A glutamate on a short helix stood out in this site, with a patch of leucines to one side and a loop bearing an arginine and an aspartate to the other. The target was a bacterial CBS domain-containing protein, and the binder was a nanobody. All structures and effects described here are model predictions, untested by experiment.

Target sequence: MRATVAPIERFMSSVLVVIAPEQPLLEAARLMRLHSIRHLPVVQKGKLVGILSQRDVHLLETLDDVDPARVLVEEAMVRDLYTVEPDEPIDHVASQMAERRIGTAVVAHGPKLLGLFTTTDALRALAAYAIAGEVPGGDEAME

Starting nanobody: DVQLVESGGGLVQPGGSLRLSCAASESLSSISTMAWYRQGPGEQRELVAVILRSGSTGYADSVKGRFTISRDNAKNMVYLLMSNLRPEDTAVYYCNRLFADPWGQGTQVTVSS

Modelled complex:
Amino acid sequence: MRATVAPIERFMSSVLVVIAPEQPLLEAARLMRLHSIRHLPVVQKGKLVGILSQRDVHLLETLDDVDPARVLVEEAMVRDLYTVEPDEPIDHVASQMAERRIGTAVVAHGPKLLGLFTTTDALRALAAYAIAGEVPGGDEAME
Amino acid sequence: DVQLVESGGGLVQPGGSLRLSCAASESLSSISTMAWYRQGPGEQRELVAVILRSGSTGYADSVKGRFTISRDNAKNMVYLLMSNLRPEDTAVYYCNRLFADPWGQGTQVTVSS
């Protein structure tokens, strides 16, 4: 057990924008462009019900006869979410994401969505550890 | 959790036809978009066809006009009718809810002269 590795919340991305499952895929694509984000949490009645990725939206848009104005977010969102607490060690989360081929982890405390941890976030964390040469953990860093 | 079992694959000659079937363990009438994917030898899995809850369909360019996806909610079945098959259609074909995990065993289609 590695009590000295940084918690996932240190490296997660903040959630600024969400979308409802009943909204058209076209609106999701617009929000992703407007806010320069690649993942959009889907929330219904205050509850996280899915995640929509830009890659999946683009993939669906390449199909003939698919009109993003007529496809609902709920029809394209990933429903099988990997959710972790904010204090979960980053090495465990990254290992699970790699092993299970998950592109995004949801960081939440109880019902409250706190952020997302994407593969891009994992690469940023790797770069930070490589520069520091140590596990981040405040002034009592492990030797 | 919905279990999906693919069937109907086999060995066919170029120009031939096959109909793939996907049996669901639960009612499809309340389930969102269903899709067929395929994965050829040494390739990544690709999205081939989708059928929306409304019944509207979409296809990858490589199969447009040759493949037809359909669903029968009364029988809890999704189908992929493949016509005018080509060697490049050789793959394991998978049925699933769009972008869902986990995956079933799939069904092998081999197009060979």

Numbering runs sequentially along each chain and follows no antibody scheme. At the start, the binder's Thr33 and Arg53 hydrogen-bonded to that glutamate, Glu75, while its Leu47, Val50 and Leu98 covered the target's Leu60 and Leu63. Each variant was compared with the parent sequence, the best design up to that point.

## Variant 1: S29F

S29F, in CDR1, left predicted binding about the same. The serine had no lasting contact with the target, and the variant could not be placed reliably, so any role for the ring was unclear. The parent sequence was kept.

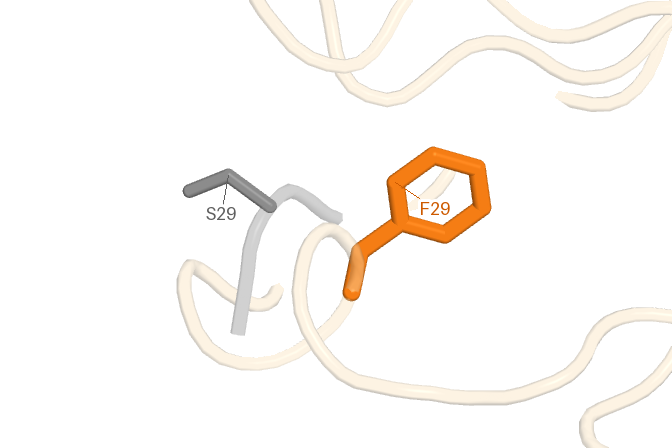
S29F laid onto the parent's pose, with the old side chain gray and the new one orange; target residues, blue in the close-ups, are too distant to be drawn here. The close-ups each come from a single predicted structure, whose polar contacts are dashed; the text goes by what most predictions agree on, which may be fewer bonds.

## Variant 2: T33I

The predicted effect of T33I was negative. This CDR1 threonine had hydrogen-bonded to the target's Glu75, which an isoleucine side chain cannot do. Lost bonding or added bulk may have been responsible, but no dependable pose emerged to tell them apart. The change was dropped.

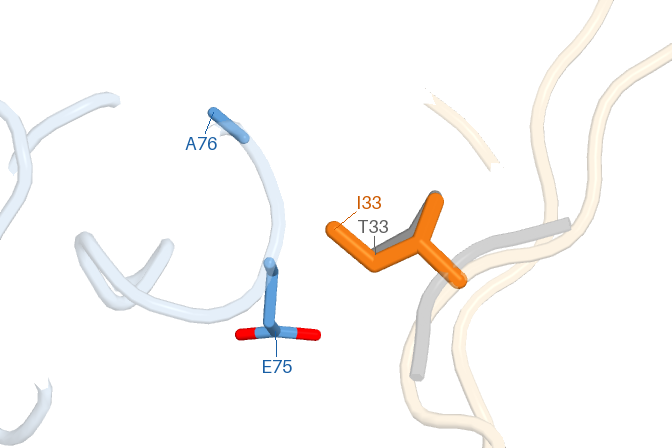
T33I laid onto the parent's pose, beside the target's Glu75 and Ala76.

## Variant 3: V50E

With V50E, the nanobody was predicted to bind more weakly. The CDR2 valine had rested against the target's Leu60 and Leu63. The variant's pose was uncertain, but burying a carboxylate among leucines would probably cost hydration and offer nothing in return. Valine stayed.

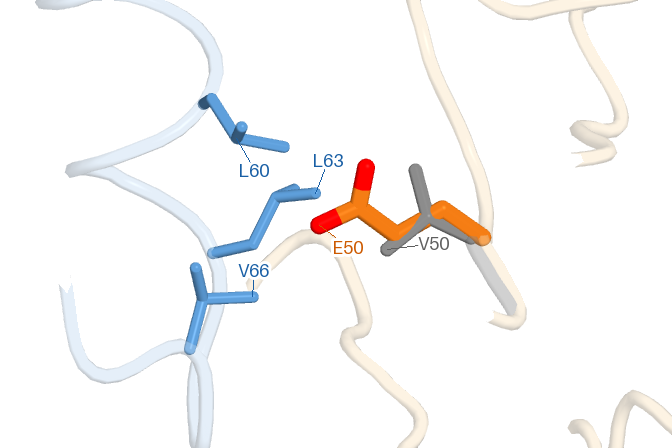
V50E laid onto the parent's pose, near the target's Leu60, Leu63 and Val66.

## Variant 4: S56R

S56R, also in CDR2, was predicted to bind more tightly. Where serine had made no consistent contact, arginine lay along the target's Arg70, despite their like charges. The binder's Thr33 switched its hydrogen bond to the backbone of Glu75, and its Ser54 gained a backbone bond with that glutamate. Longer reach and a positive charge in a largely acidic neighborhood may both have helped. This became the parent sequence.

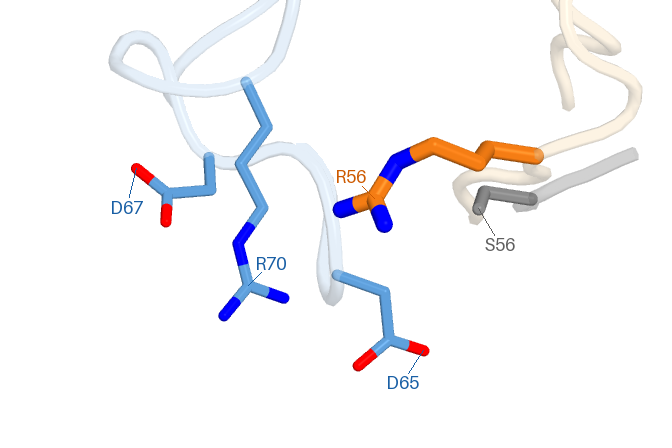
S56R with the target's Asp65, Asp67 and Arg70.

## Variant 5: G58R

By the model, G58R made the nanobody far less likely to bind. The CDR2 glycine had only grazed the target's Leu63, Asp64 and Val66. No trustworthy pose was found, though a long side chain plausibly crowded this loop. It was not retained.

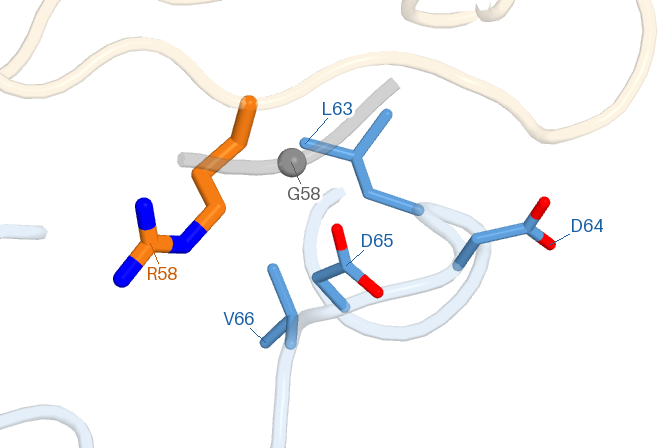
G58R by the target's loop from Leu63 to Val66.

## Variant 6: R53K, T57N, F99Y

Together, R53K, T57N and F99Y had a negative predicted effect. The binder's Lys53 lost arginine's backbone hydrogen bond with Glu75 and remained near the target's positive Arg79, while its Asn57 stayed peripheral. In CDR3, Tyr99 leaned on the target's Arg55, giving up phenylalanine's contacts with Asp56, Leu59 and Leu60. No single change could be blamed, and none was kept.

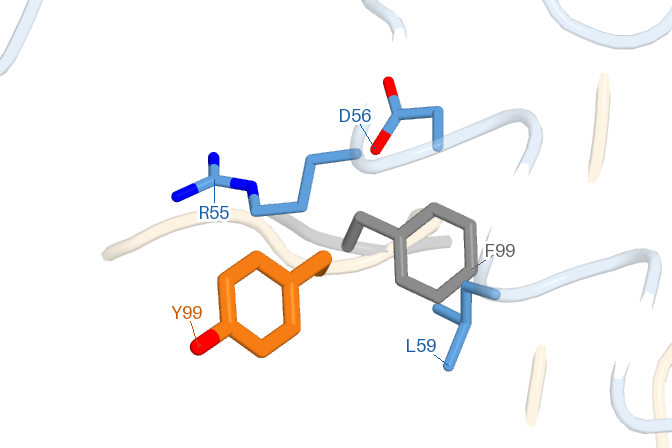
F99Y, with the old binder laid onto the new pose, near the target's Arg55, Asp56 and Leu59.

## Variant 7: L52H

L52H was predicted to weaken binding. The CDR2 leucine had touched the target's Val71 and Glu75, whereas histidine touched only Glu75. The binder's Arg56 gained a salt bridge to that glutamate, but its Arg53 and Ser54 lost their backbone bonds there. A polar ring apparently fitted less well than an aliphatic chain, and leucine remained.

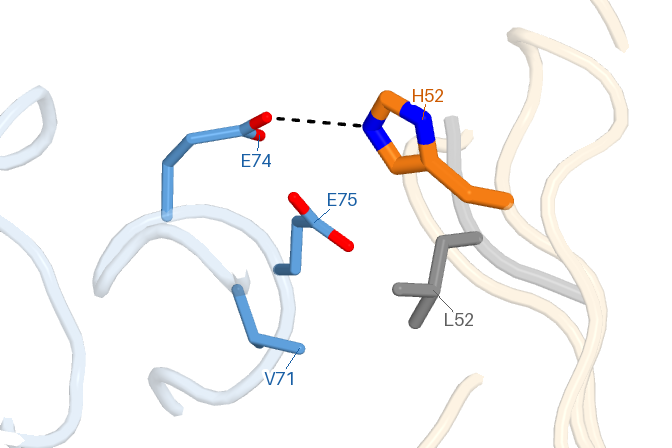
L52H with the target's Val71, Glu74 and Glu75.

## Variant 8: F99G

For F99G, the predicted effect was strongly positive. The phenylalanine had pressed against the target's Asp56, Leu59 and Leu60; glycine instead made a backbone hydrogen bond with Arg55. The pose shifted, and the binder's Ser54 exchanged its backbone bond with Glu75 for a side-chain bond and close packing. Despite its contacts, the ring may have held the nanobody away from a better fit. This variant became the parent sequence.

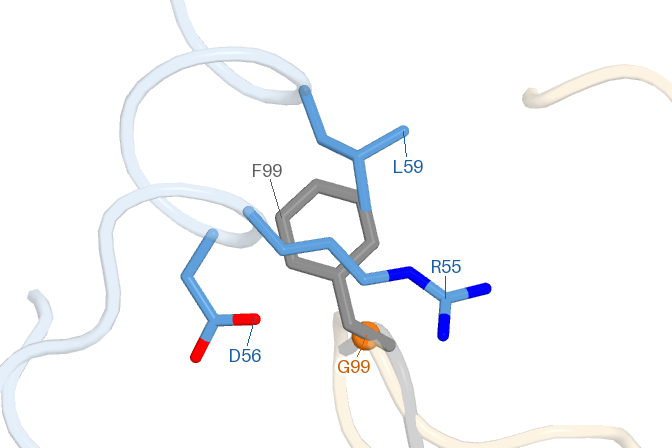
F99G, with the old binder laid onto the new pose, beside the target's Arg55, Asp56 and Leu59.

## Variant 9: S32G, T33V, R53T

The combination of S32G, T33V and R53T was more likely to bind, by the model. The binder's Gly32 and Val33 gave up hydrogen bonds to the backbones of the target's Met77 and Glu75, respectively, and the valine settled against Ala76. Its Thr53 bonded to the backbone of Glu74 and Glu75, replacing an arginine that had sat against the like-charged Arg79. The binder's Ser30 also gained a backbone-to-backbone bond with the target's Asp80.

Relief of repulsion was a plausible benefit, although no change was isolated. All three were carried forward, showing that position 33 could do without a hydroxyl in this setting.

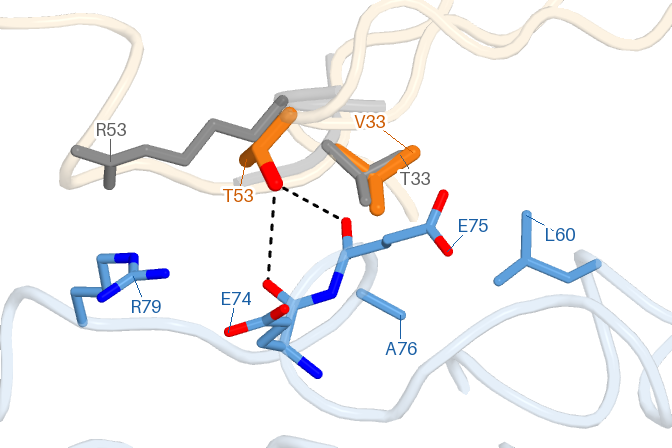
R53T and T33V with the target's Glu74, Glu75, Ala76 and Arg79.

## Variant 10: S30R, G99L, D101E

A variant carrying S30R, G99L and D101E was predicted to bind more weakly. The binder's Arg30 traded serine's backbone bond with Asp80 for a salt bridge, and its Glu101 stayed marginal. Its Leu99 met the target's Arg55 and Leu59 but lost glycine's backbone bond, while its Arg97 lost a salt bridge to Asp56 and contact with Val78. Renewed bulk at position 99 was a likely, unproven culprit. The set was discarded.

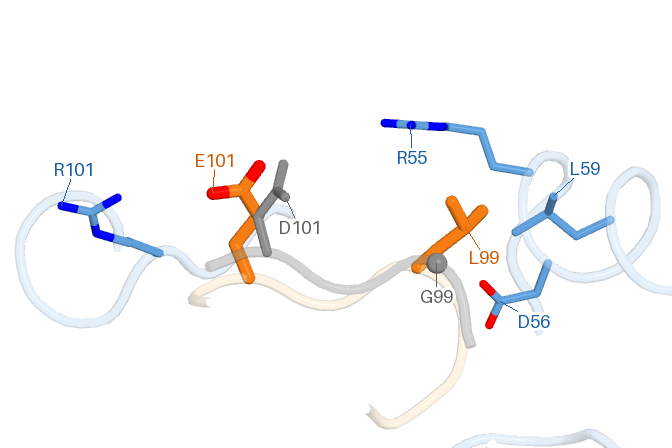
G99L and D101E with the target's Arg55, Asp56, Leu59 and Arg101.

## Variant 11: I31L, V50Y, R56K

The predicted effect of I31L, V50Y and R56K was strongly negative. The binder's Leu31 lost a faint contact with Val78, and its Tyr50 reached the target's Leu63 and Val66 but abandoned Leu60. In the parent, the binder's Arg56 had bonded to the backbone of Arg70, touched Val71 and formed a salt bridge with Glu75. Lysine kept none of this, suggesting that charge alone could not replace the forked guanidinium group, though the tyrosine may also have hurt. The parent sequence stood.

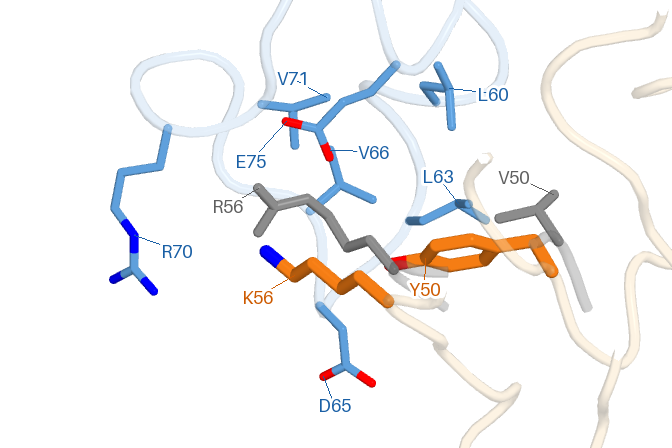
V50Y and R56K with the target's Leu60, Leu63, Val66, Arg70, Val71 and Glu75.

## Variant 12: S29V, R56I, R97I

S29V, R56I and R97I together left the nanobody much less likely to bind, by the model. The binder's Val29 had no stable partner, and its Ile56 merely brushed the target's Val71 and Glu75. Its Ile97 lost arginine's links to Asp56 and Val78, and its Thr53 let go of the Glu75 backbone. Removing salt bridges to this acidic surface probably explained much of the loss. None of the changes was adopted.

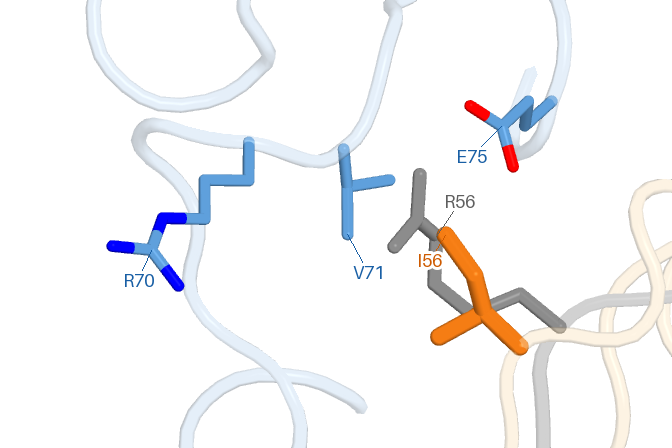
R56I with the target's Arg70, Val71 and Glu75.

## Variant 13: I31L

On its own, I31L had an essentially neutral predicted effect. Both isomers only skimmed the target's Val78 from CDR1, which suggested that the other changes had driven the loss in variant 11. The parent sequence was unchanged.

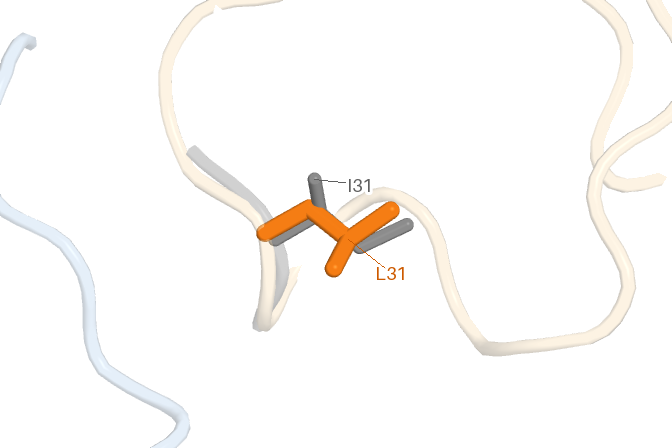
I31L, with no target residue near enough to be drawn.

## Variant 14: L98H

The model predicted weaker binding for L98H. This CDR3 leucine had nestled against the target's Asp56, Leu59 and Leu60. Histidine hydrogen-bonded to Asp56 instead, and the binder's Arg97 lost its salt bridge to the same aspartate. The new bond seemingly could not repay that loss and the lost hydrophobic fit, so leucine was kept.

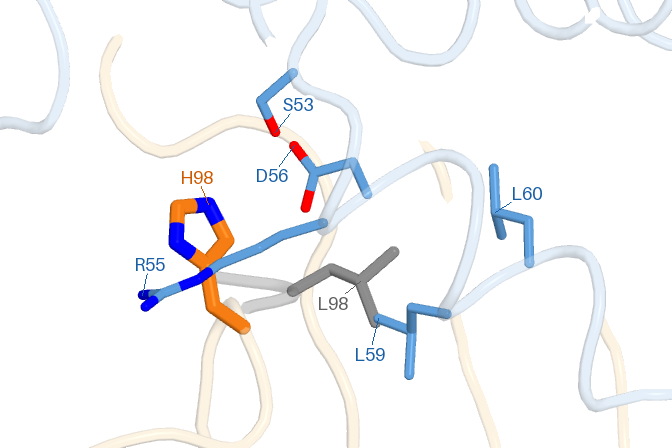
L98H among the target's Arg55, Asp56, Leu59 and Leu60.

## Variant 15: S29H, S54N, G58Q

With S29H, S54N and G58Q, the nanobody was predicted to bind far more weakly. In the parent, the binder's Ser29 had been peripheral, Ser54 had bonded to the target's Glu75, and Gly58 had lain beside Leu63, Asp65 and Val66. Without a reliable pose, a disturbed glutamate contact and crowding at position 58 were only possibilities. All three changes were dropped.

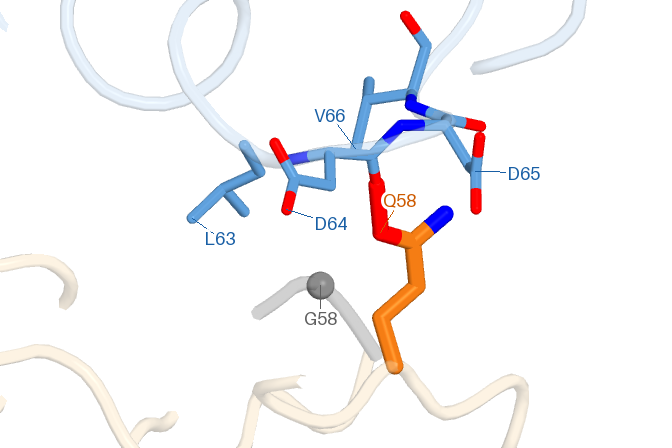
G58Q next to the target's loop from Leu63 to Val66.

## Variant 16: S30Q, T53K, S54T

S30Q, T53K and S54T had a large negative predicted effect. The binder's Thr54 preserved serine's contacts with Glu75, but its Gln30 lost the backbone bond with Asp80. Its Lys53 forfeited threonine's bonds to the Glu74 and Glu75 backbone and put a positive charge back near the target's Arg79. Positions 30 and 53 were therefore the likelier causes, and the variant was set aside.

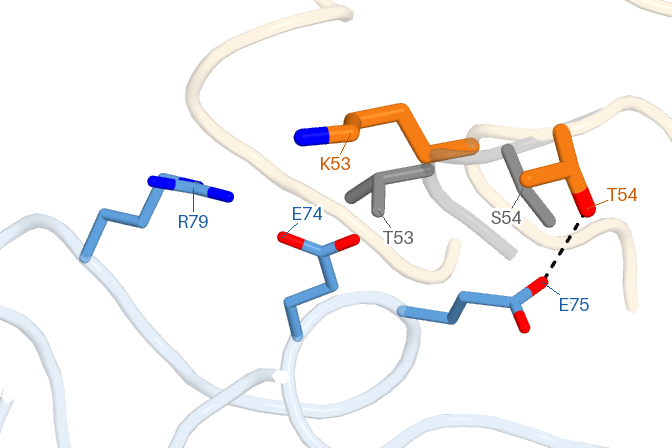
T53K and S54T with the target's Glu74, Glu75 and Arg79.

## Variant 17: S29F, S30R, I31L

Combining S29F, S30R and I31L gave tighter predicted binding. The binder's Phe29 lay against the target's Arg79, which serine had hardly reached, while its Leu31 remained marginal. Its Arg30 kept serine's backbone bond with Asp80, added one with Arg79 and formed a salt bridge to Asp80.

Phe29 and Leu31 had each been neutral in earlier parents, and Arg30 had appeared in a weaker combination. The gain may thus have depended on context, with ring and arginine gripping the loop together. This became the parent sequence.

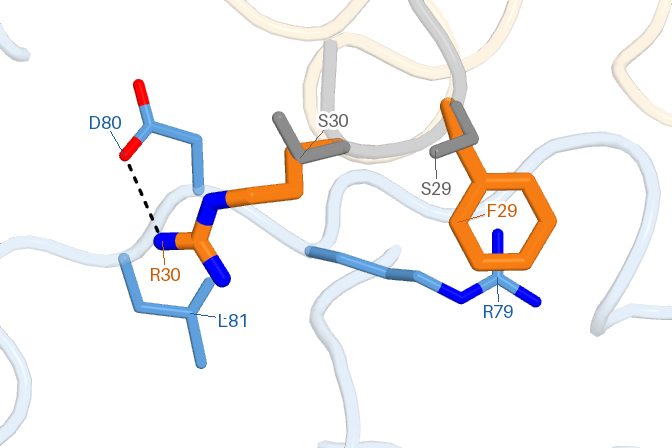
S30R and S29F with the target's Arg79, Asp80 and Leu81.

## Variant 18: G32P, T57G, G58R

By the model, G32P, T57G and G58R made binding far less likely. The binder's Pro32 still grazed the target's Met77, its Gly57 lost threonine's light contacts, and its Arg58 bonded to the backbone of Asp65. However, its Phe29 lost contact with Arg79, and Arg30 lost its backbone bond there. Proline may have distorted CDR1, or bulk at position 58 may have displaced the binder. The changes were not kept.

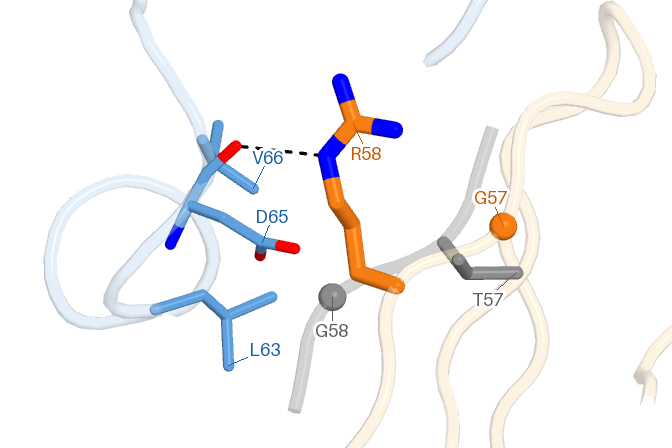
G58R and T57G with the target's Leu63, Asp65 and Val66.

## What the predictions favored

The best design was variant 17, carrying S29F, S30R, I31L, S32G, T33V, R53T, S56R and F99G. It had a confidently modelled interface and was predicted to bind far more tightly than the start.

Final nanobody: DVQLVESGGGLVQPGGSLRLSCAASESLFRLGVMAWYRQGPGEQRELVAVILTSGRTGYADSVKGRFTISRDNAKNMVYLLMSNLRPEDTAVYYCNRLGADPWGQGTQVTVSS

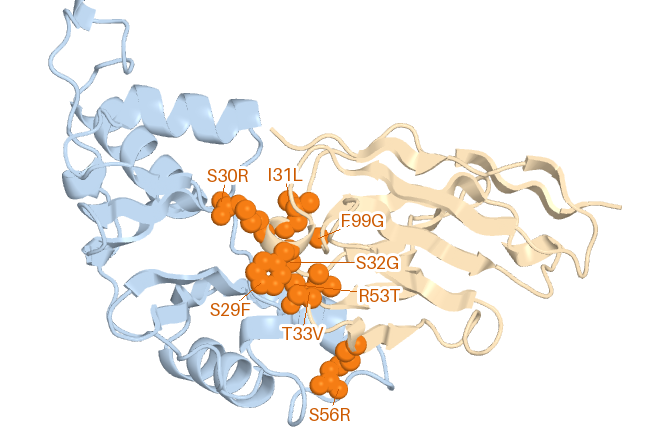
The final complex, with the target pale blue, the binder pale orange and the side chains that differ from the start as orange spheres.

Around the target's Glu75, the predictions favored small hydroxyl side chains at binder positions 53 and 54 and an arginine at 56. Along the leucine patch and neighboring helix, they favored aliphatic binder residues: Val50, Leu52 and Leu98, with Val33 against the target's Ala76. The binder's Arg97 paired with the target's Asp56, its Phe29 and Arg30 held the Arg79–Asp80 loop, and glycine at 99 left the backbone free to meet Arg55.

The predictions disfavored charged or polar replacements for Val50, Leu52 and Leu98, and bulk at binder positions 58 and 99. On the less direct evidence of combined changes, they also argued against a positive charge at 53, near the target's Arg79, and against giving up the binder's arginines at 56 and 97.